Substitutions in an antibody Fv designed against a YgiT-type zinc finger protein

A valine lay at the heart of the site, offering the binder both a nonpolar side chain and a backbone available for hydrogen bonding. It belonged to the target, a bacterial YgiT-type zinc finger domain-containing protein. Every statement about binding here rests on a computed assessment of the interface, and the structures were likewise predicted, not measured.

Target sequence: MNCQICGKKSASIKKVTKSFGRGPRLVVIEDIPVLSCSSCHESYVTADTAREIDRIRKNRTAIGKAKRVLVASFKESAA

Starting Fv: VH: DVQLQESGPGLVKPSQSLSLTCSVTGYPSTIIGDWNWIRQFPGNKLEWMGYIDFFGEPYYNPSLKNRVSITRDTSKNQFFLKLNSVTAEDTARYYCTRLNKYRAYWGQGTLVTVSA VL: DIVMTQSQKFMSTSVGDRVSITCKASQNINNDLAWYQQKPGQSPKLLIYSASNRATGVPDRFTGSGSGTDFTLTINNMKSEDLADYFCQQSYTLPLTFGAGTKLELK

The predicted pose of the binder on its target:
């Protein structure tokens, strides 16, 4: 598809899952549509996508569905 | 063509907060990217202060994390720097930037002087 | 934090000379190094990315070399417009860090 930054037909959509916050404020947003251009190497989202991310993060308890997940903590090895 | 323009007060008193705005033009208003703040001290030393990614997640230089806040307004294609509890050592030229592998876009910078 | 060291703060040179500016990283950064040029009153300008690739519009007299910890910016056939400050910057890990800069001066 056309890259909205450089205009070349080298942009593609990748669905990205990302976590925000930690502990009891953690929210995971799945399938975020991110655009990447192989010609100009820009990555971006649309303003509609950015606004939706911000809306979900602000309203995570009303919008999100609780799921049980495994959480592991990385601990530095002794030197 | 991406253009970045810093704006804000050029003089801030010690112990107060420094607030700057970066306005982005040349990108369509429907596009959100990653944005950095970098400052240059007298004597030319450059310090990366942090960035906000296109997800809206900020990342700060650990030397500043307790004092710095970077936020955005997706409807205005603007992003903001707030630096709390400033001292004379925060006197610098402040740049907003977009950096990727192949390209760097820098604003012209705005001088902020911290003085009583 | 990765410390970027430019051991020469000032370098005296003449038009037509070959000039080499060095930058050392405190740990391996692969080729994640950029060189910037800054002229008085201007913002930094990207010259070299990924240690050795010229940015768009940069003359071929500018070359970057090195990998790992030792990096060099070379200016062949130095011109008066090349008198500036030069900074290296690593992008291997956050925080992004810069060298202290090298100023090229006449003679």
């Amino acid at each position: 598809m056309n890259c909205q930054i450089c205009g070349k037909k080298s942009a593609s959509i990748k669905k990205v899952t990302k976590s925000f916050g930690r502990g009891p404020r953690l929210v995971v947003i799945e399938d975020i549509p991110v655009l990447s251009c192989s010609s100009c190497h820009e990555s971006y989202v649309t303003a509609d996508t950015a606004r939706e991310i911000d809306r979900i993060r602000k309203n995570r308890t009303a919008i999100g569905k609780a799921k049980r997940v495994l959480v592991a903590s990385f601990k530095e090895s002794a030197a | 063509d991406v253009q970045l323009q810093e704006s804000g007060p050029g003089l801030v008193k010690p112990s107060q907060s420094l607030s700057l705005t970066c306005s982005v033009t040349g990108y369509p208003s429907t596009i959100i990217g990653d944005w950095n703040w970098i400052r240059q001290f007298p004597g030319n030393k450059l310090e990366w202060m942090g960035y906000i990614d296109f997800f809206g997640e900020p990342y700060y230089n650990p030397s500043l994390k307790n004092r710095v806040s970077i936020t955005r307004d997706t409807s205005k294609n603007q992003f903001f720097l707030k630096l709390n509890s400033v001292t004379a050592e925060d006197t610098a030229r402040y740049y907003c930037t977009r950096l990727n592998k192949y390209r760097a876009y820098w604003g012209q910078g705005t001088l902020v002087t911290v003085s009583a | 934090d990765i410390v970027m060291t430019q051991s020469q703060k000032f370098m005296s040179t003449s038009v037509g000379d070959r000039v080499s500016i060095t930058c050392k990283a405190s740990q391996n950064i692969n080729n994640d190094l950029a060189w910037y040029q800054q002229k008085p009153g201007q913002s930094p300008k990207l010259l070299i990315y990924s240690a050795s690739n010229r940015a768009t519009g940069v003359p071929d007299r500018f070359t970057g070399s090195g990998s790992g910890t030792d990096f060099t910016l070379t200016i062949n056939n130095m011109k008066s417009e090349d008198l500036a400050d030069y900074f290296c910057q690593q992008s291997y890990t956050l925080p992004l860090t810069f060298g202290a800069g090298t100023k090229l001066e006449l003679k």

Binder residues are marked HC (heavy chain) or LC (light chain) and numbered sequentially along each chain; unmarked residues are the target's.

In the starting model, HC I32 in CDR-H1 formed a backbone hydrogen bond with that valine, V45, while HC I31 rested against Q4, I5 and Y44. In CDR-H2, HC F54 and HC F55 covered a largely nonpolar patch around V34. Salt bridges joined HC E57 to R57, HC R72 to D54 and HC R98 to E42. Each mutant was built on, and compared with, the best design so far, here called the working design.

The first mutant combined HC F54→M with LC Y92→S and was predicted to bind better. The methionine kept the phenylalanine's contacts with V34, S43 and V45 and also reached Y44, although HC F55 lost touch with V16. A flexible side chain may have followed this surface more closely than a rigid ring. LC position 92 made no lasting contact in either form, but neither substitution was tested alone. Both entered the working design.

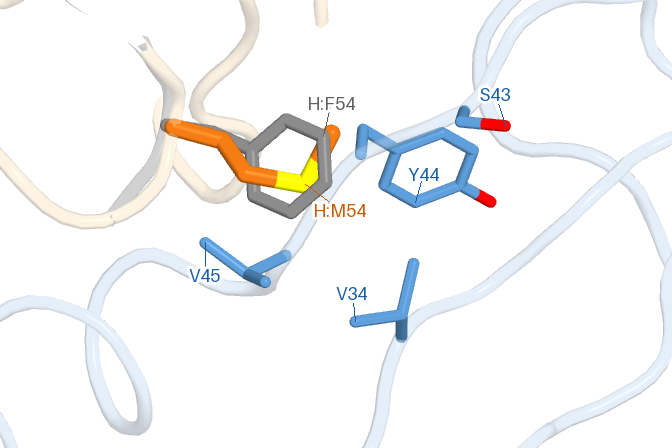
HC F54→M is shown with target V34, S43, Y44 and V45, with the old side chain gray, the new one orange and target residues blue. These views use one predicted model apiece and draw its polar contacts as dashes; a bond that most other predictions lack is treated as absent in the text.

With HC F55→D and HC Y102→L, the design was predicted to bind far worse. HC F55 had nestled among K18, F20, I32 and V34, and HC Y102 had leaned on H41. The mutant could not be placed reliably on the target, so its contacts were unknown. Burying a carboxylate in a mostly hydrophobic patch was a plausible cause of the decline, though removing the ring beside H41 may also have mattered. Neither substitution was kept.

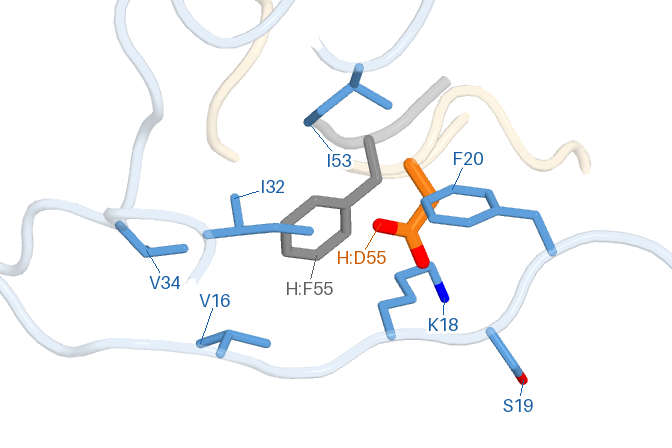
HC F55→D is overlaid on the earlier design's pose, with target V16, K18, S19, F20, I32, V34 and I53.

The HC G33→M mutant was predicted to bind better. The glycine had only grazed S43, whereas the methionine lay against I5 and E42, and HC F55 gained a contact with I53. The added side chain probably filled unused space beside the nonpolar I5 and the methylene groups of E42. This CDR-H1 substitution was carried forward.

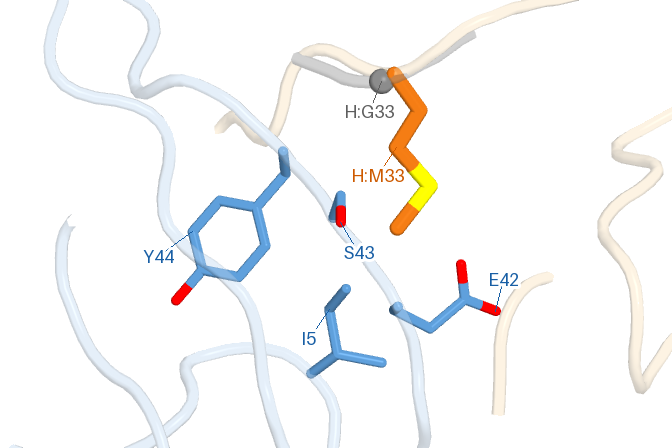
HC G33→M is shown with target I5, E42, S43 and Y44.

LC T93→S, in CDR-L3, left predicted binding about the same. Neither side chain engaged the target consistently, so the lost methyl group probably mattered little. The threonine was retained.

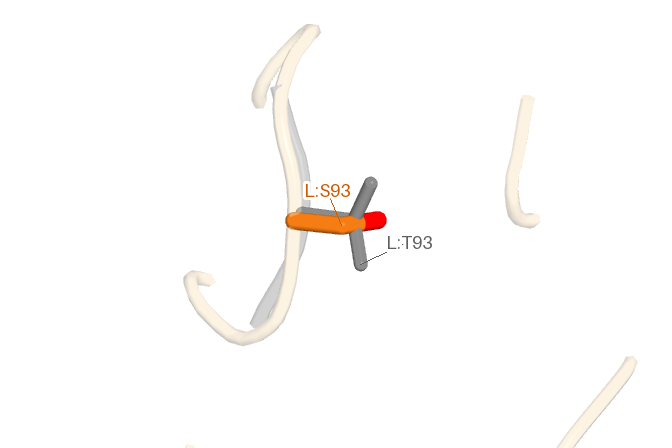
LC T93→S is shown, with no target residue near enough to draw.

A mutant carrying HC M33→P and HC M54→P was predicted to bind far worse. HC P33 gave up I5 and E42, and HC P54 retained only V45. Target K18 lost its salt bridge to HC D53 and its hydrogen bond to HC Y59, and HC F55 parted from I53. The prolines probably both removed packing surface and distorted the loops. The pair was discarded.

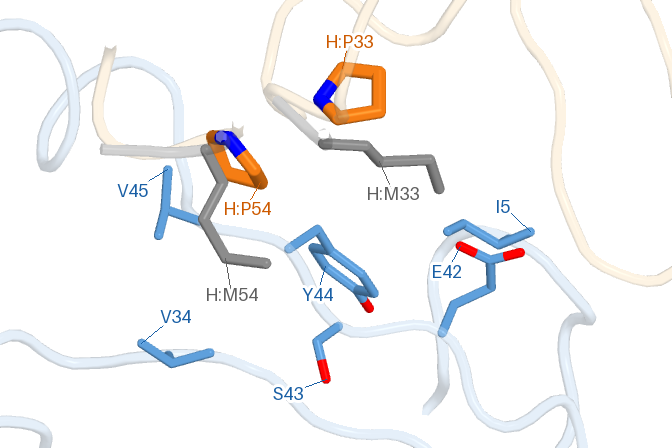
HC M33→P and HC M54→P are shown with target I5, V34, E42, S43, Y44 and V45.

Pairing HC T30→N with HC R103→H made little difference to predicted binding. HC T30 had rested on A47, and the asparagine met the same residue through a backbone hydrogen bond. In CDR-H3, the histidine bonded to the backbone of C40, which the arginine had only brushed. The working design was unchanged.

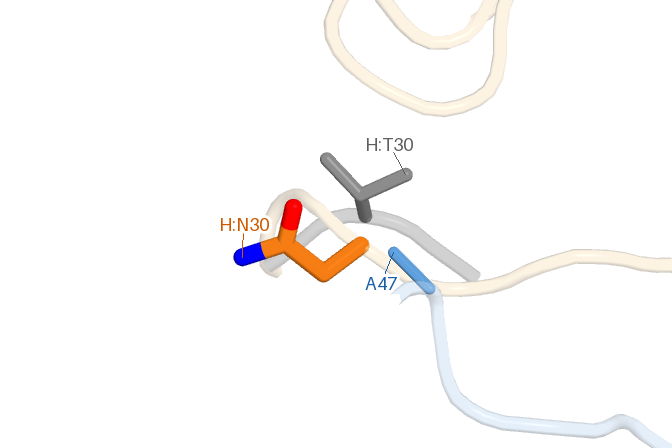
HC T30→N is shown beside target A47.

HC S29→P together with HC I31→L was predicted to bind worse and was not kept. The leucine preserved the isoleucine's contacts with Q4, I5 and Y44, but the proline lost the serine's hydrogen bond to Q4 and merely skimmed A47. The missing hydroxyl or a stiffer loop may have been responsible, although a poorer fit of leucine could not be excluded.

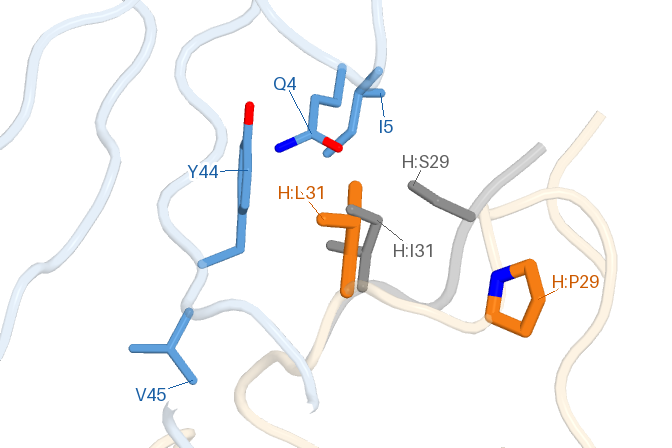
HC S29→P and HC I31→L are shown with target Q4, I5, Y44 and V45.

On its own, HC R103→H was predicted to bind about as well as the working design. A glancing contact with C40 again became a hydrogen bond to its backbone. Such a bond may do little more than replace one to water, and the substitution was not adopted.

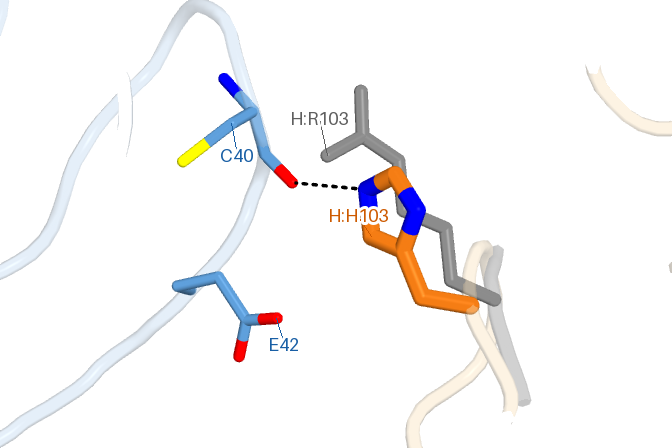
HC R103→H is shown with target C40 and E42.

HC T30→N alone gave essentially unchanged predicted binding. Packing against A47 again gave way to a bond between backbones, which threonine had also made in the starting model. That bond evidently did not require asparagine, and HC T30 stayed.

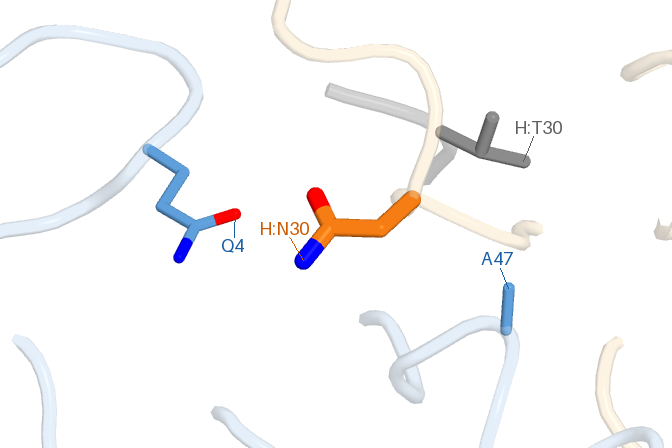
HC T30→N is shown with target Q4 and A47.

With HC G56→R and HC Y59→V, predicted binding was far worse. The glycine had lain at the fringe of R57; the new arginine formed a salt bridge with D54, but HC R72 lost its own. The valine could not replace the tyrosine's hydrogen bond to K18, and HC D53 also separated from K18, as did HC M54 from V34. The new bridge thus appeared to displace an existing one while the lysine lost polar partners. Both substitutions were dropped.

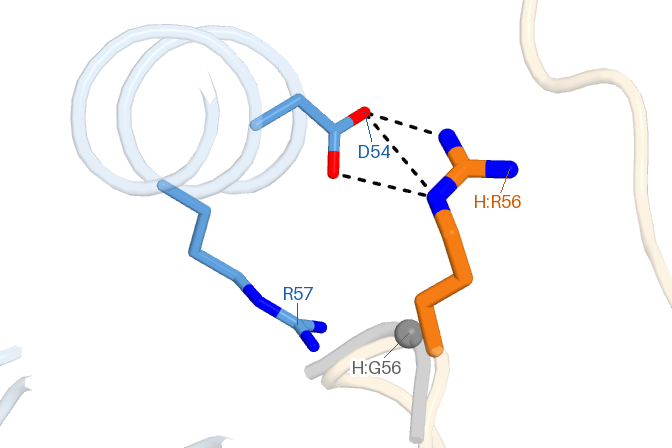
HC G56→R is shown with target D54 and R57.

The mutant with HC R103→H and HC A104→G was predicted to bind much like the working design. The histidine bonded to the C40 backbone and to E42 and lay against H41 and E42, while HC position 104 had no stable contact before or after. HC Y27 gained a hydrogen bond to E42 and HC F55 reached V45, but HC N100 lost E42 and HC T74 lost A50. Gains and losses may have cancelled, and the pair was set aside.

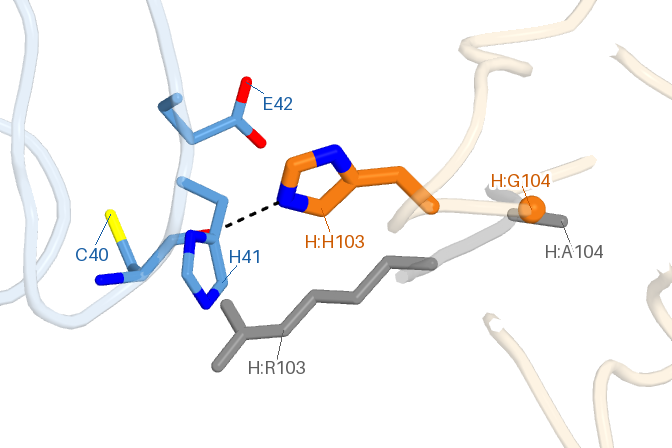
HC R103→H and HC A104→G are shown with target C40, H41 and E42.

HC D53→Y was predicted to bind far worse. The aspartate's salt bridge with K18 was replaced by ring packing against that lysine. HC Y59 lost its bond to K18 and HC E57 its bridge to R57, although HC F55 gained V45. This single substitution suggested that a small acidic residue both matched the lysine's charge and left room for neighbouring polar contacts. The aspartate was retained.

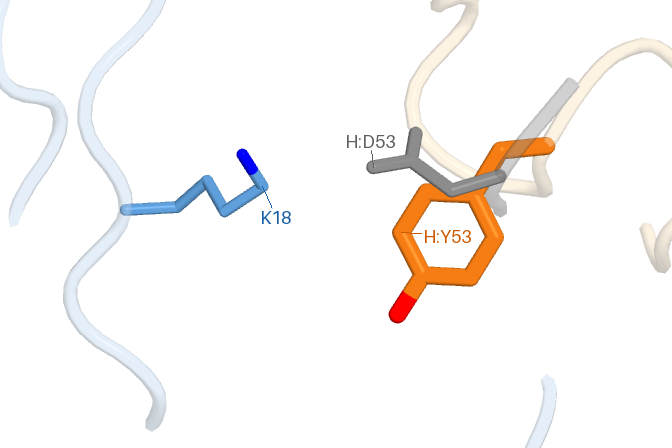
HC D53→Y is shown beside target K18.

Combining HC M33→G with HC E57→Q gave worse predicted binding. The glycine surrendered I5 and E42, and HC F55 lost I53. The neutral glutamine lay against F20 instead of pairing with R57. Undoing the earlier methionine gain could have accounted for the decline, so the value of the salt bridge remained uncertain. Neither change was kept.

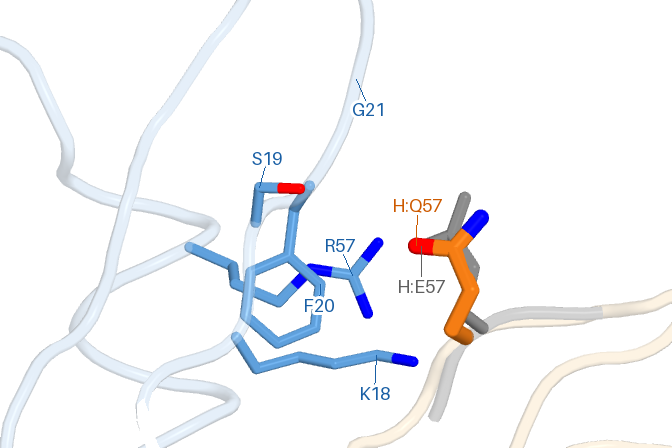
HC E57→Q is shown with target K18, S19, F20, G21 and R57.

HC M33→P with HC M54→Y was predicted to bind far worse and was rejected. The tyrosine touched V34, S43, Y44 and V45, as methionine had, but the proline lost I5 and E42. HC I32 also stopped packing against V45, and HC F55 against I53. Both mutants containing HC P33 fared poorly, hinting that proline disturbed CDR-H1, though each also altered HC M54.

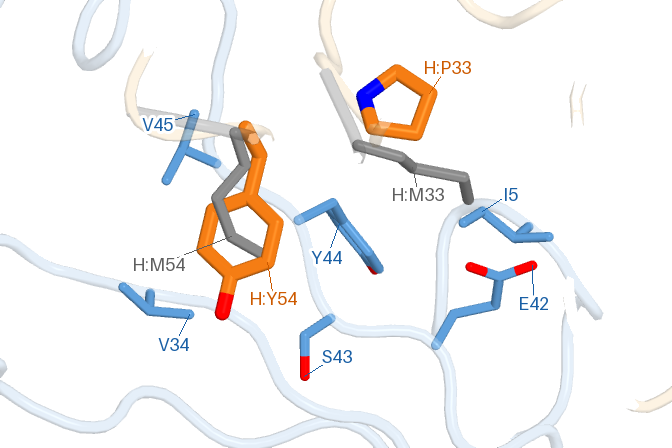
HC M33→P and HC M54→Y are shown with target I5, V34, E42, S43, Y44 and V45.

HC R103→N produced no clear change in predicted binding. In place of the arginine's faint contact with C40, the asparagine formed hydrogen bonds to the C40 backbone and to E42. As with histidine, the added contacts did not explain the outcome, and the arginine stayed.

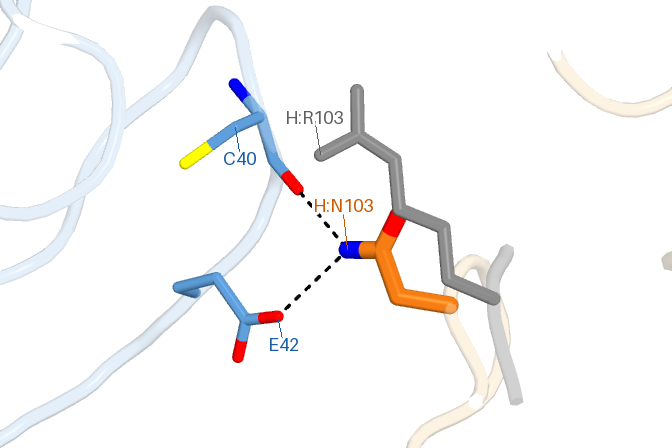
HC R103→N is shown with target C40 and E42.

The best design overall carried HC G33→M, HC F54→M and LC Y92→S. It was predicted to bind far better than the starting Fv, with moderate confidence in the modelled interface.

Final Fv: VH: DVQLQESGPGLVKPSQSLSLTCSVTGYPSTIIMDWNWIRQFPGNKLEWMGYIDMFGEPYYNPSLKNRVSITRDTSKNQFFLKLNSVTAEDTARYYCTRLNKYRAYWGQGTLVTVSA VL: DIVMTQSQKFMSTSVGDRVSITCKASQNINNDLAWYQQKPGQSPKLLIYSASNRATGVPDRFTGSGSGTDFTLTINNMKSEDLADYFCQQSSTLPLTFGAGTKLELK

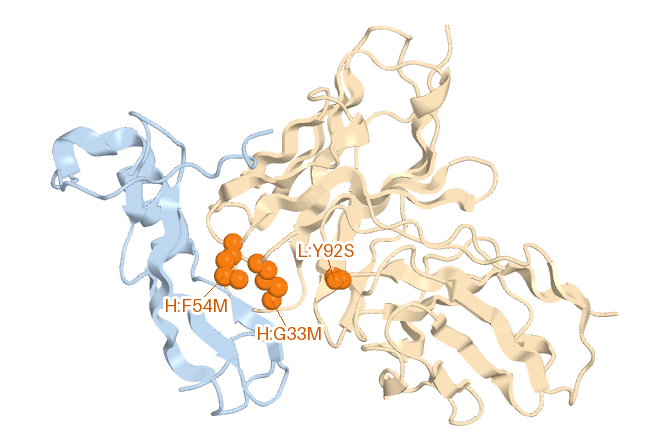
The final complex is shown with the target pale blue, the binder pale orange and side chains that differ from the start as orange spheres.

The predictions favored an interface carried by CDR-H1 and CDR-H2. Its centre was nonpolar: HC I31 and HC M33 around I5, HC I32 against V45, a flexible HC M54 across V34 and S43 to V45, and an aromatic HC F55 in the patch around F20 and I32. At the rim, they favored a small acid at HC position 53 facing K18, and the best design also kept HC Y59 on that lysine, HC S29 on Q4 and the salt bridges to E42, D54 and R57. The substitutions tried at HC positions 30, 103 and 104 and LC position 93 offered no predicted gain. The models argued against glycine at HC position 33 and tyrosine at HC position 53 and, less certainly because these came in pairs, against prolines in the contacting loops, a negative charge at HC position 55 and an arginine competing for D54.